Designing a minibinder against PHO85 cyclin-1

The target was the cyclin N-terminal domain of PHO85 cyclin-1 from Saccharomyces cerevisiae.

Target sequence: DIIKFLTDTTLRVVPSSNYPTPPGSPGEKHLTRLPSLMTFITRLVRYTNVYTPTLLTAACYLNKLKRILPRDATGLPSTIHRIFLACLILSAKFHNDSSPLNKHWARYTDGLFTLEDINLMERQLLQLLNWDLR

Starting binder sequence: DELEELVEALRMLIAFQFLEPIEGISRERFEKYLRIVLRFLGVDPSEVDPREVIFEYEVSPDGNRIVRVILRVGGRVIRSRRV

The two are predicted to dock like this:
Amino acid sequence: DIIKFLTDTTLRVVPSSNYPTPPGSPGEKHLTRLPSLMTFITRLVRYTNVYTPTLLTAACYLNKLKRILPRDATGLPSTIHRIFLACLILSAKFHNDSSPLNKHWARYTDGLFTLEDINLMERQLLQLLNWDLR
Amino acid sequence: DELEELVEALRMLIAFQFLEPIEGISRERFEKYLRIVLRFLGVDPSEVDPREVIFEYEVSPDGNRIVRVILRVGGRVIRSRRV
Repeated sequence: DIIKFLTDTTLRVVPSSNYPTPPGSPGEKHLTRLPSLMTFITRLVRYTNVYTPTLLTAACYLNKLKRILPRDATGLPSTIHRIFLACLILSAKFHNDSSPLNKHWARYTDGLFTLEDINLMERQLLQLLNWDLR
Repeated sequence: DELEELVEALRMLIAFQFLEPIEGISRERFEKYLRIVLRFLGVDPSEVDPREVIFEYEVSPDGNRIVRVILRVGGRVIRSRRV
């Protein structure tokens, strides 16, 4: 099941033990409205009708990120959603000139990420994936 | 050497910002790397909000080395310096 494969791959990018668990700041009040990662991935794939090669390329980007990101970093509960979305967007644009615009991706997330969030995460991902610079 | 330190700091800043603000140990490392890059750019840390800064870089035409470090705030380039 490719959805389960993508979910598991994304979860390995940032160790779950590093996520904050208790509500500790005002910015975390609405954690219960955050969909599960599997639900989020399923909805994105359904909305976009991306082909299997696009999904496999996104998995490749996720594996590269696992090697690049700091192992002791903690993120927000939505960090894994952000990571997957960024990889999917970049993969979709690589495979298809007709891929959705960033404003469409923002709408597909049902308000979880704004257009500005998506523009930033895409730029940051490109910089990280090209980091083999000397 | 100073160039290696700058490049590692920049890589780590971009990675931490991609993960979003992080509490605890990662926050201390983020601030360490932030000071390294801001010092290179000649930017006083009191002049910027760490949550609003965006770092970018440019590479040489052959793709093998960083040639410029860029700081943006609110979409606007605040500082840019050649390496």

All structures and binding effects described here were computed with a model, and none was measured.

Trial 1 made the change E20Y, in the loop after the binder's first helix, and was computed to be unfavorable. The glutamate had formed a salt bridge with target R82. Tyrosine instead lay against target T74, G75 and L76, hydrogen-bonding to T74 and G75, while binder F16 lost its contacts with target P70 and A73. The new bonds apparently did not make up for leaving R82 and loosening the neighboring packing. The starting design remained the incumbent, the best design so far.

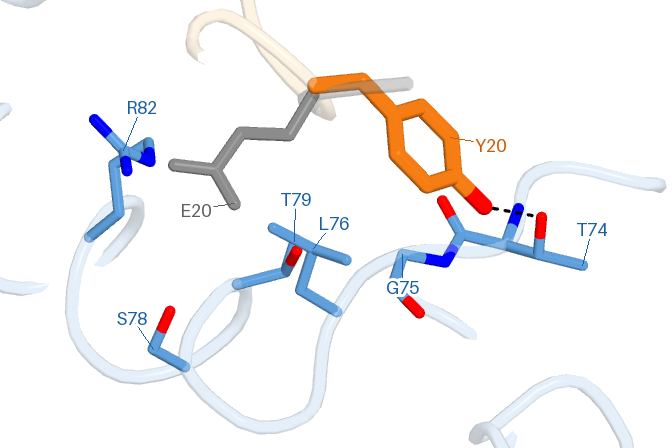
E20Y is shown with target T74, G75, L76 and R82, with the old side chain in gray, the new one in orange and target residues in blue. Each close-up shows one of several predicted models, with close polar atoms joined by dashes; the text goes by what most predictions agree on, which may be fewer bonds.

Trial 2 combined I14R in the first helix, Y57F in the first strand, and the loop changes I22P and G63R. It probably ranked worse and was not kept. Binder R14 traded target Q124 for W131, F57 lost the tyrosine's packing against target Q127 and W131, and P22 made no lasting contact. Binder R63 reached target N130 and W131. The binder also shifted, and its F18 lost target I83 and M121. That hydrophobic loss may have mattered, but no single change could be blamed.

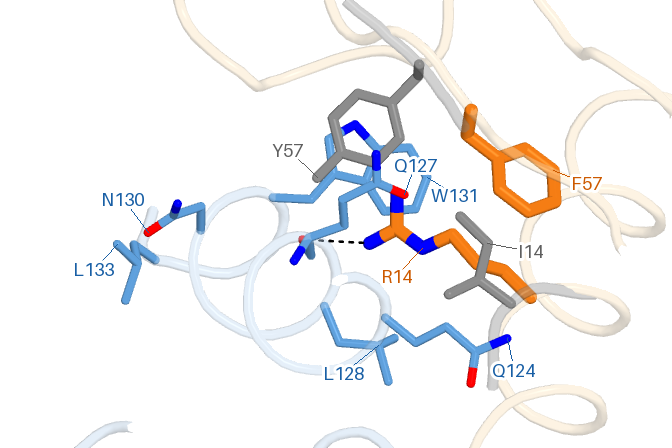
I14R and Y57F are shown with target Q124, Q127, L128 and W131.

Trial 3 introduced V7A in the first helix and E20Q, P21D and E23Y in the following loop. Together they were predicted to stabilize the complex, and this design became the incumbent. Binder Q20 gave up the salt bridge but, unlike the earlier tyrosine, stayed against target R82 while adding L76. Where proline had made no lasting contact, D21 met target A73 and G75 and hydrogen-bonded to the T74 backbone. Binder A7 only grazed target W131, and Y23 had no steady partner. Nearby, binder F18 gained a backbone hydrogen bond to target R82, and binder L19 reached target I83. A better-seated loop was a plausible explanation, though the credit belonged to the set.

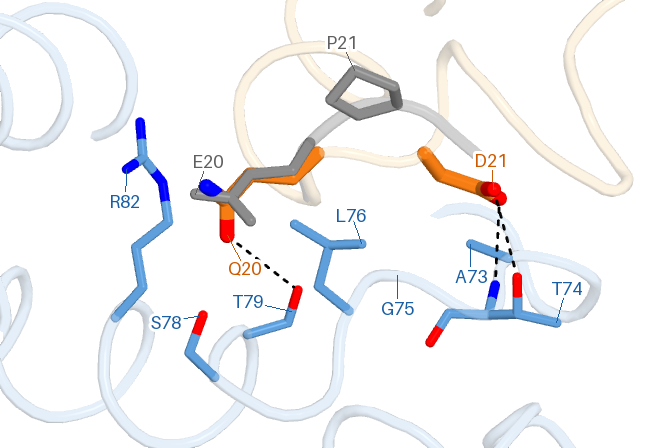
E20Q and P21D are shown with target A73, T74, G75, L76 and R82.

Trial 4 paired A15R in the first helix with D21F in the loop, and the predicted effect was negative. The alanine had rested on target P70; arginine spread across target I68, L69, P70, L128 and W131. It hydrogen-bonded to the I68 backbone, but binder R11 lost its own bond there, and binder M12 left target P70. Phenylalanine kept target A73 but lost the aspartate's bond to T74. The new contacts may simply have displaced useful ones, and both changes were dropped.

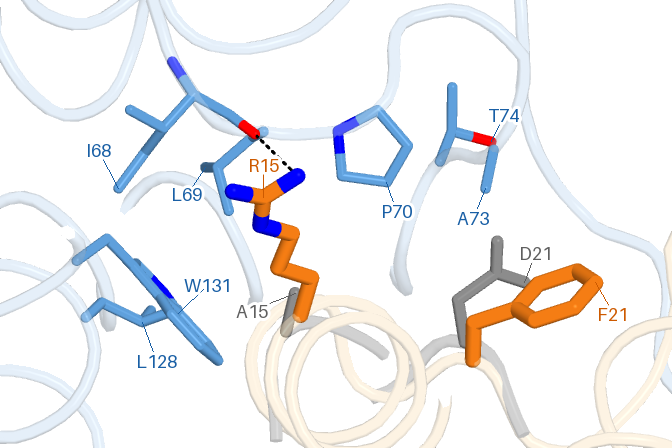
A15R and D21F are shown with target I68, P70, A73, T74 and W131.

Trial 5, with F55N and E56T in the first strand, ranked worse than the incumbent. Binder position 55 only brushed target Q127 before and after. Binder E56 had formed a salt bridge with target R123, whereas the shorter, neutral threonine merely rested against R123 and Q127. Losing the charge pair was a likely cost, although asparagine might also have suited the strand less well.

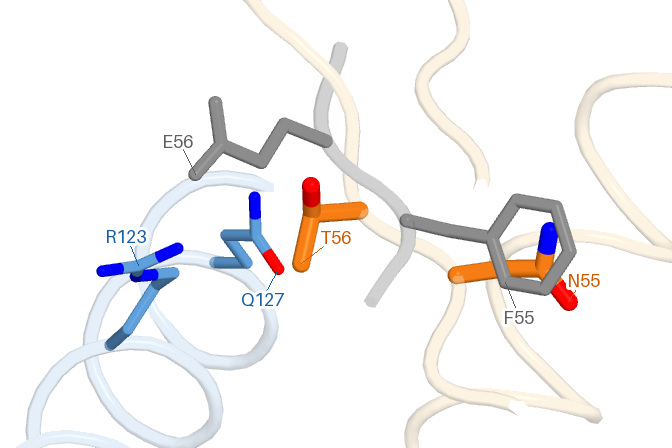
E56T and F55N are shown with target R123 and Q127.

Trial 6 tested D21Y alone and was computed to be about neutral, so the incumbent stood. The tyrosine only skimmed target T74, giving up the aspartate's hydrogen bond and its contacts with target A73 and G75. Gains elsewhere, including a bond from binder Q20 to the target T79 backbone, may have compensated. The aspartate's contacts thus seemed dispensable.

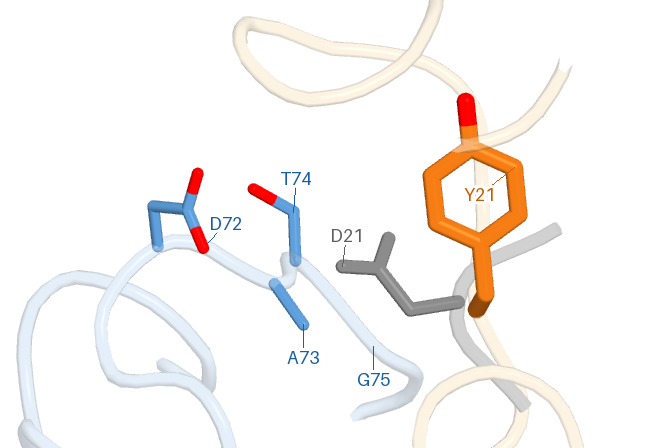
D21Y is shown with target D72, A73, T74 and G75.

Trial 7 made the loop change I25S, which left the ranking essentially unchanged and was not retained. Isoleucine had leaned on target T74, while the small, polar serine scarcely reached D72 or T74. With small contact shifts elsewhere, this suggested that the binder did not need a large hydrophobic side chain here.

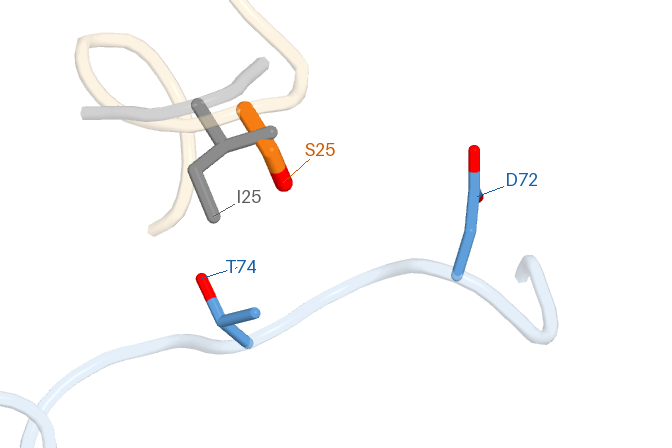
I25S is shown with target D72 and T74.

Trial 8 combined A7L in the first helix with D21Y. The design ranked slightly better and became the incumbent. Leucine, like alanine, hardly touched target W131, and tyrosine kept only target A73 among the aspartate's partners. Further along the loop, binder I25 and S26 settled against target D72, with S26 hydrogen-bonding to its backbone. Since D21Y alone had been neutral, leucine or the pairing presumably supplied the small gain, but leucine's own contacts did not explain it.

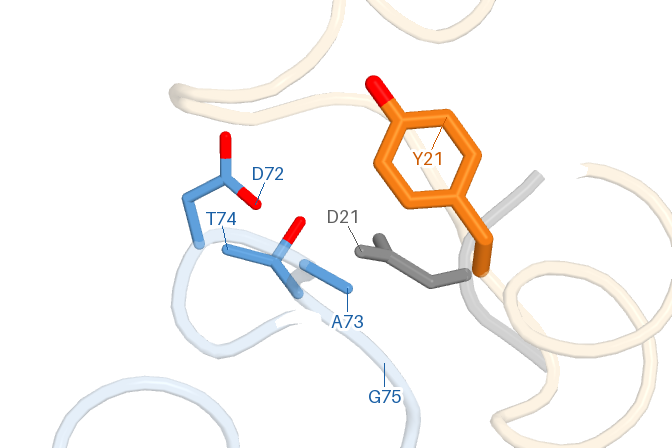
D21Y is shown beside the target stretch from D72 to G75.

Trial 9 brought together A15I in the first helix and G74R in a binder loop, with no appreciable predicted effect. Isoleucine added target L69 and L128 to the alanine's contact with P70. However, binder F16 lost target P70 and A73, and binder L19 lost target L69, so packing seemed redistributed more than increased. Binder position 74 had no lasting target contact in either form. Neither change was kept.

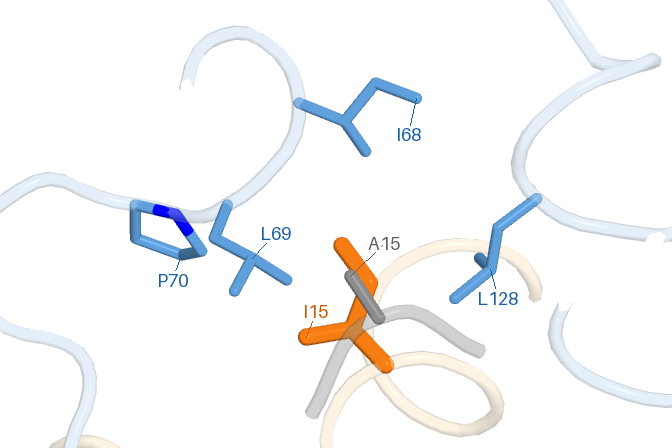
A15I is shown with target I68, L69, P70 and L128.

Trial 10 made A15I and Q17L in the first helix and I22S and S26N in the loop. It ranked about level with the incumbent, which stayed. Binder I15 met target L69 and P70, while binder M12 and F16 both lost P70, and position 17 remained at the fringe of the interface. Binder S22 exchanged a backbone-to-backbone bond with target T74 for a bond to the G75 backbone, and binder N26 bonded to target T74 in place of D72. These gains and losses may have canceled.

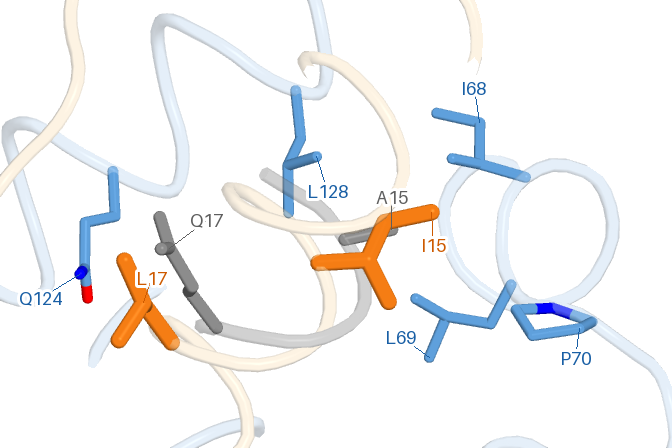
A15I and Q17L are shown with target L69, P70, Q124 and L128.

Trial 11 shortened a loop side chain with I25V. By the model, this design was more likely to bind, and it became the incumbent. Isoleucine had touched target D72, whereas valine made no lasting target contact, and no other contacts changed. The contacts therefore did not explain the gain. Nor was smaller size a sufficient reason, since serine had been neutral in an earlier incumbent.

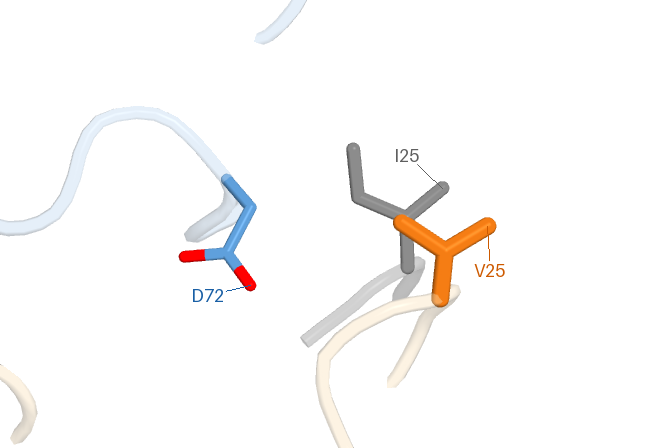
I25V is shown with target D72.

Trial 12 tested A15I by itself, and it was predicted to destabilize the complex. Again the isoleucine extended from target P70 to L69 and L128, and again binder F16 lost target P70 and A73 while binder L19 lost target L69. A bulky, branched residue at this point in the helix probably interfered with its neighbors' packing. In trials 9 and 10, the accompanying changes or the different incumbent may have masked that cost.

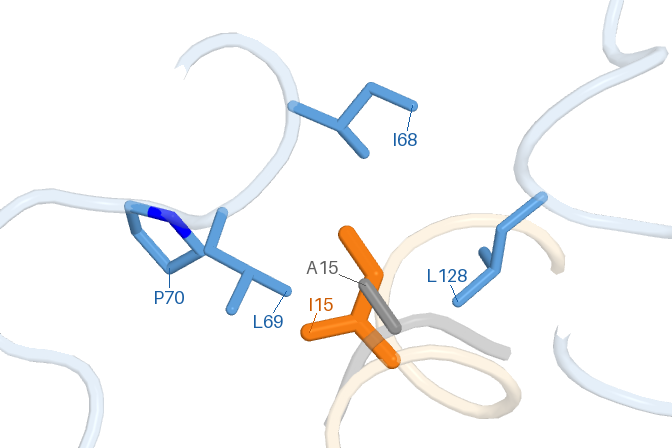
A15I is shown among target I68, L69, P70 and L128.

Trial 13 placed G63Y in a binder loop and was computed to be probably unfavorable, so it was set aside. Neither glycine nor tyrosine held a steady target contact. Elsewhere, binder Y21 lost target A73, and binder I22 lost both its backbone bond with target T74 and its contact with G75. Any cost was presumably indirect, perhaps because glycine allows backbone shapes that other residues resist.

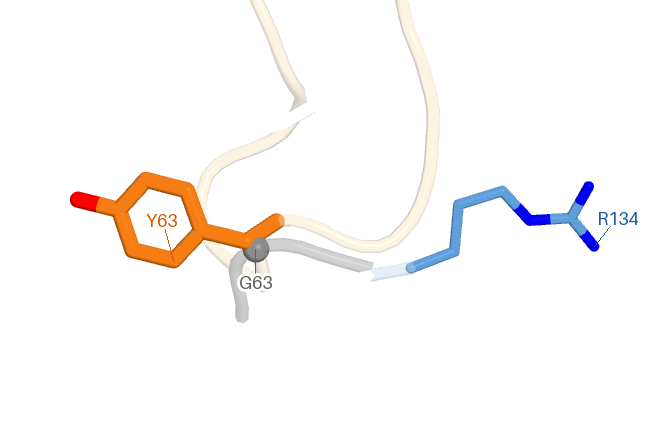
G63Y is shown with target R134.

Trial 14 combined L10F in the first helix with the loop changes Y21F, P50F and G63R, and ranked far worse. Binder L10 had rested on target W131, a contact that phenylalanine did not maintain. Binder F21 kept target A73, F50 had no steady partner, and R63 only grazed target R134. Binder F18 also lost target L125, and binder L19 lost target T79 and I83. Disturbed packing along the helix could account for the large drop, but the changes were not tested separately.

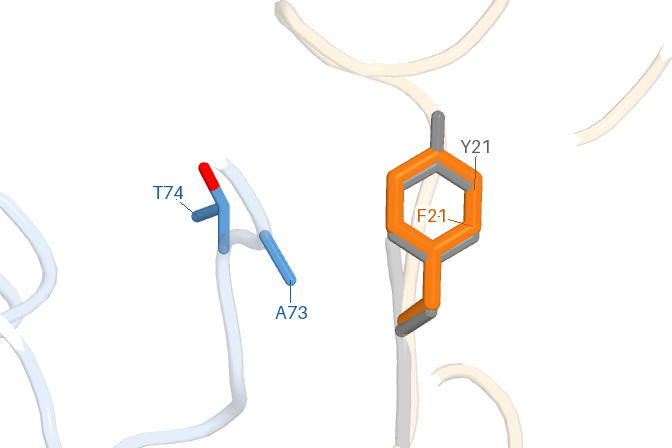
Y21F is shown with target A73 and T74.

The best design overall came from trial 11 and carried V7L, E20Q, P21Y, E23Y and I25V relative to the start. It ranked far better than the starting design, and its interface was predicted with moderate confidence.

Final binder sequence: DELEELLEALRMLIAFQFLQYIYGVSRERFEKYLRIVLRFLGVDPSEVDPREVIFEYEVSPDGNRIVRVILRVGGRVIRSRRV

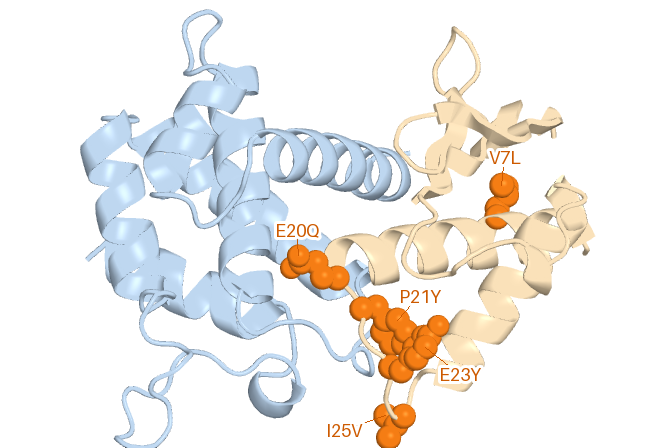
The final complex is shown with the target in pale blue, the binder in pale orange and the side chains that differ from the start as orange spheres.

Against this target, the predictions favored a binder helix with a closely fitted hydrophobic face. Binder F18 sat among target L65, I83, A86, M121, Q124, L125 and L128, and binder L19 lay against target Y19, L69, P70, T79 and I83. Neither was varied, so their importance was inferred from contacts. Binder M12, A15 and F16 covered target P70, while binder L10, R11, Y57 and I66 gathered around target W131.

Around that face, the favored design placed polar partners: binder Q20 against target L76, T79 and R82, binder S26 and R29 at target D72, and an acidic residue at binder position 56 opposite target R123. Binder position 21 accepted aspartate or tyrosine, and position 25 favored valine over isoleucine for no evident reason. The predictions argued against bulk at binder position 15, tyrosine at 20 and, less firmly, replacing the glycine at 63. Phenylalanine at 10, arginine at 14 and loss of the acid at 56 were also suspect, though tried only alongside other changes. New contacts generally brought no predicted gain when they came at the expense of the helix's existing packing.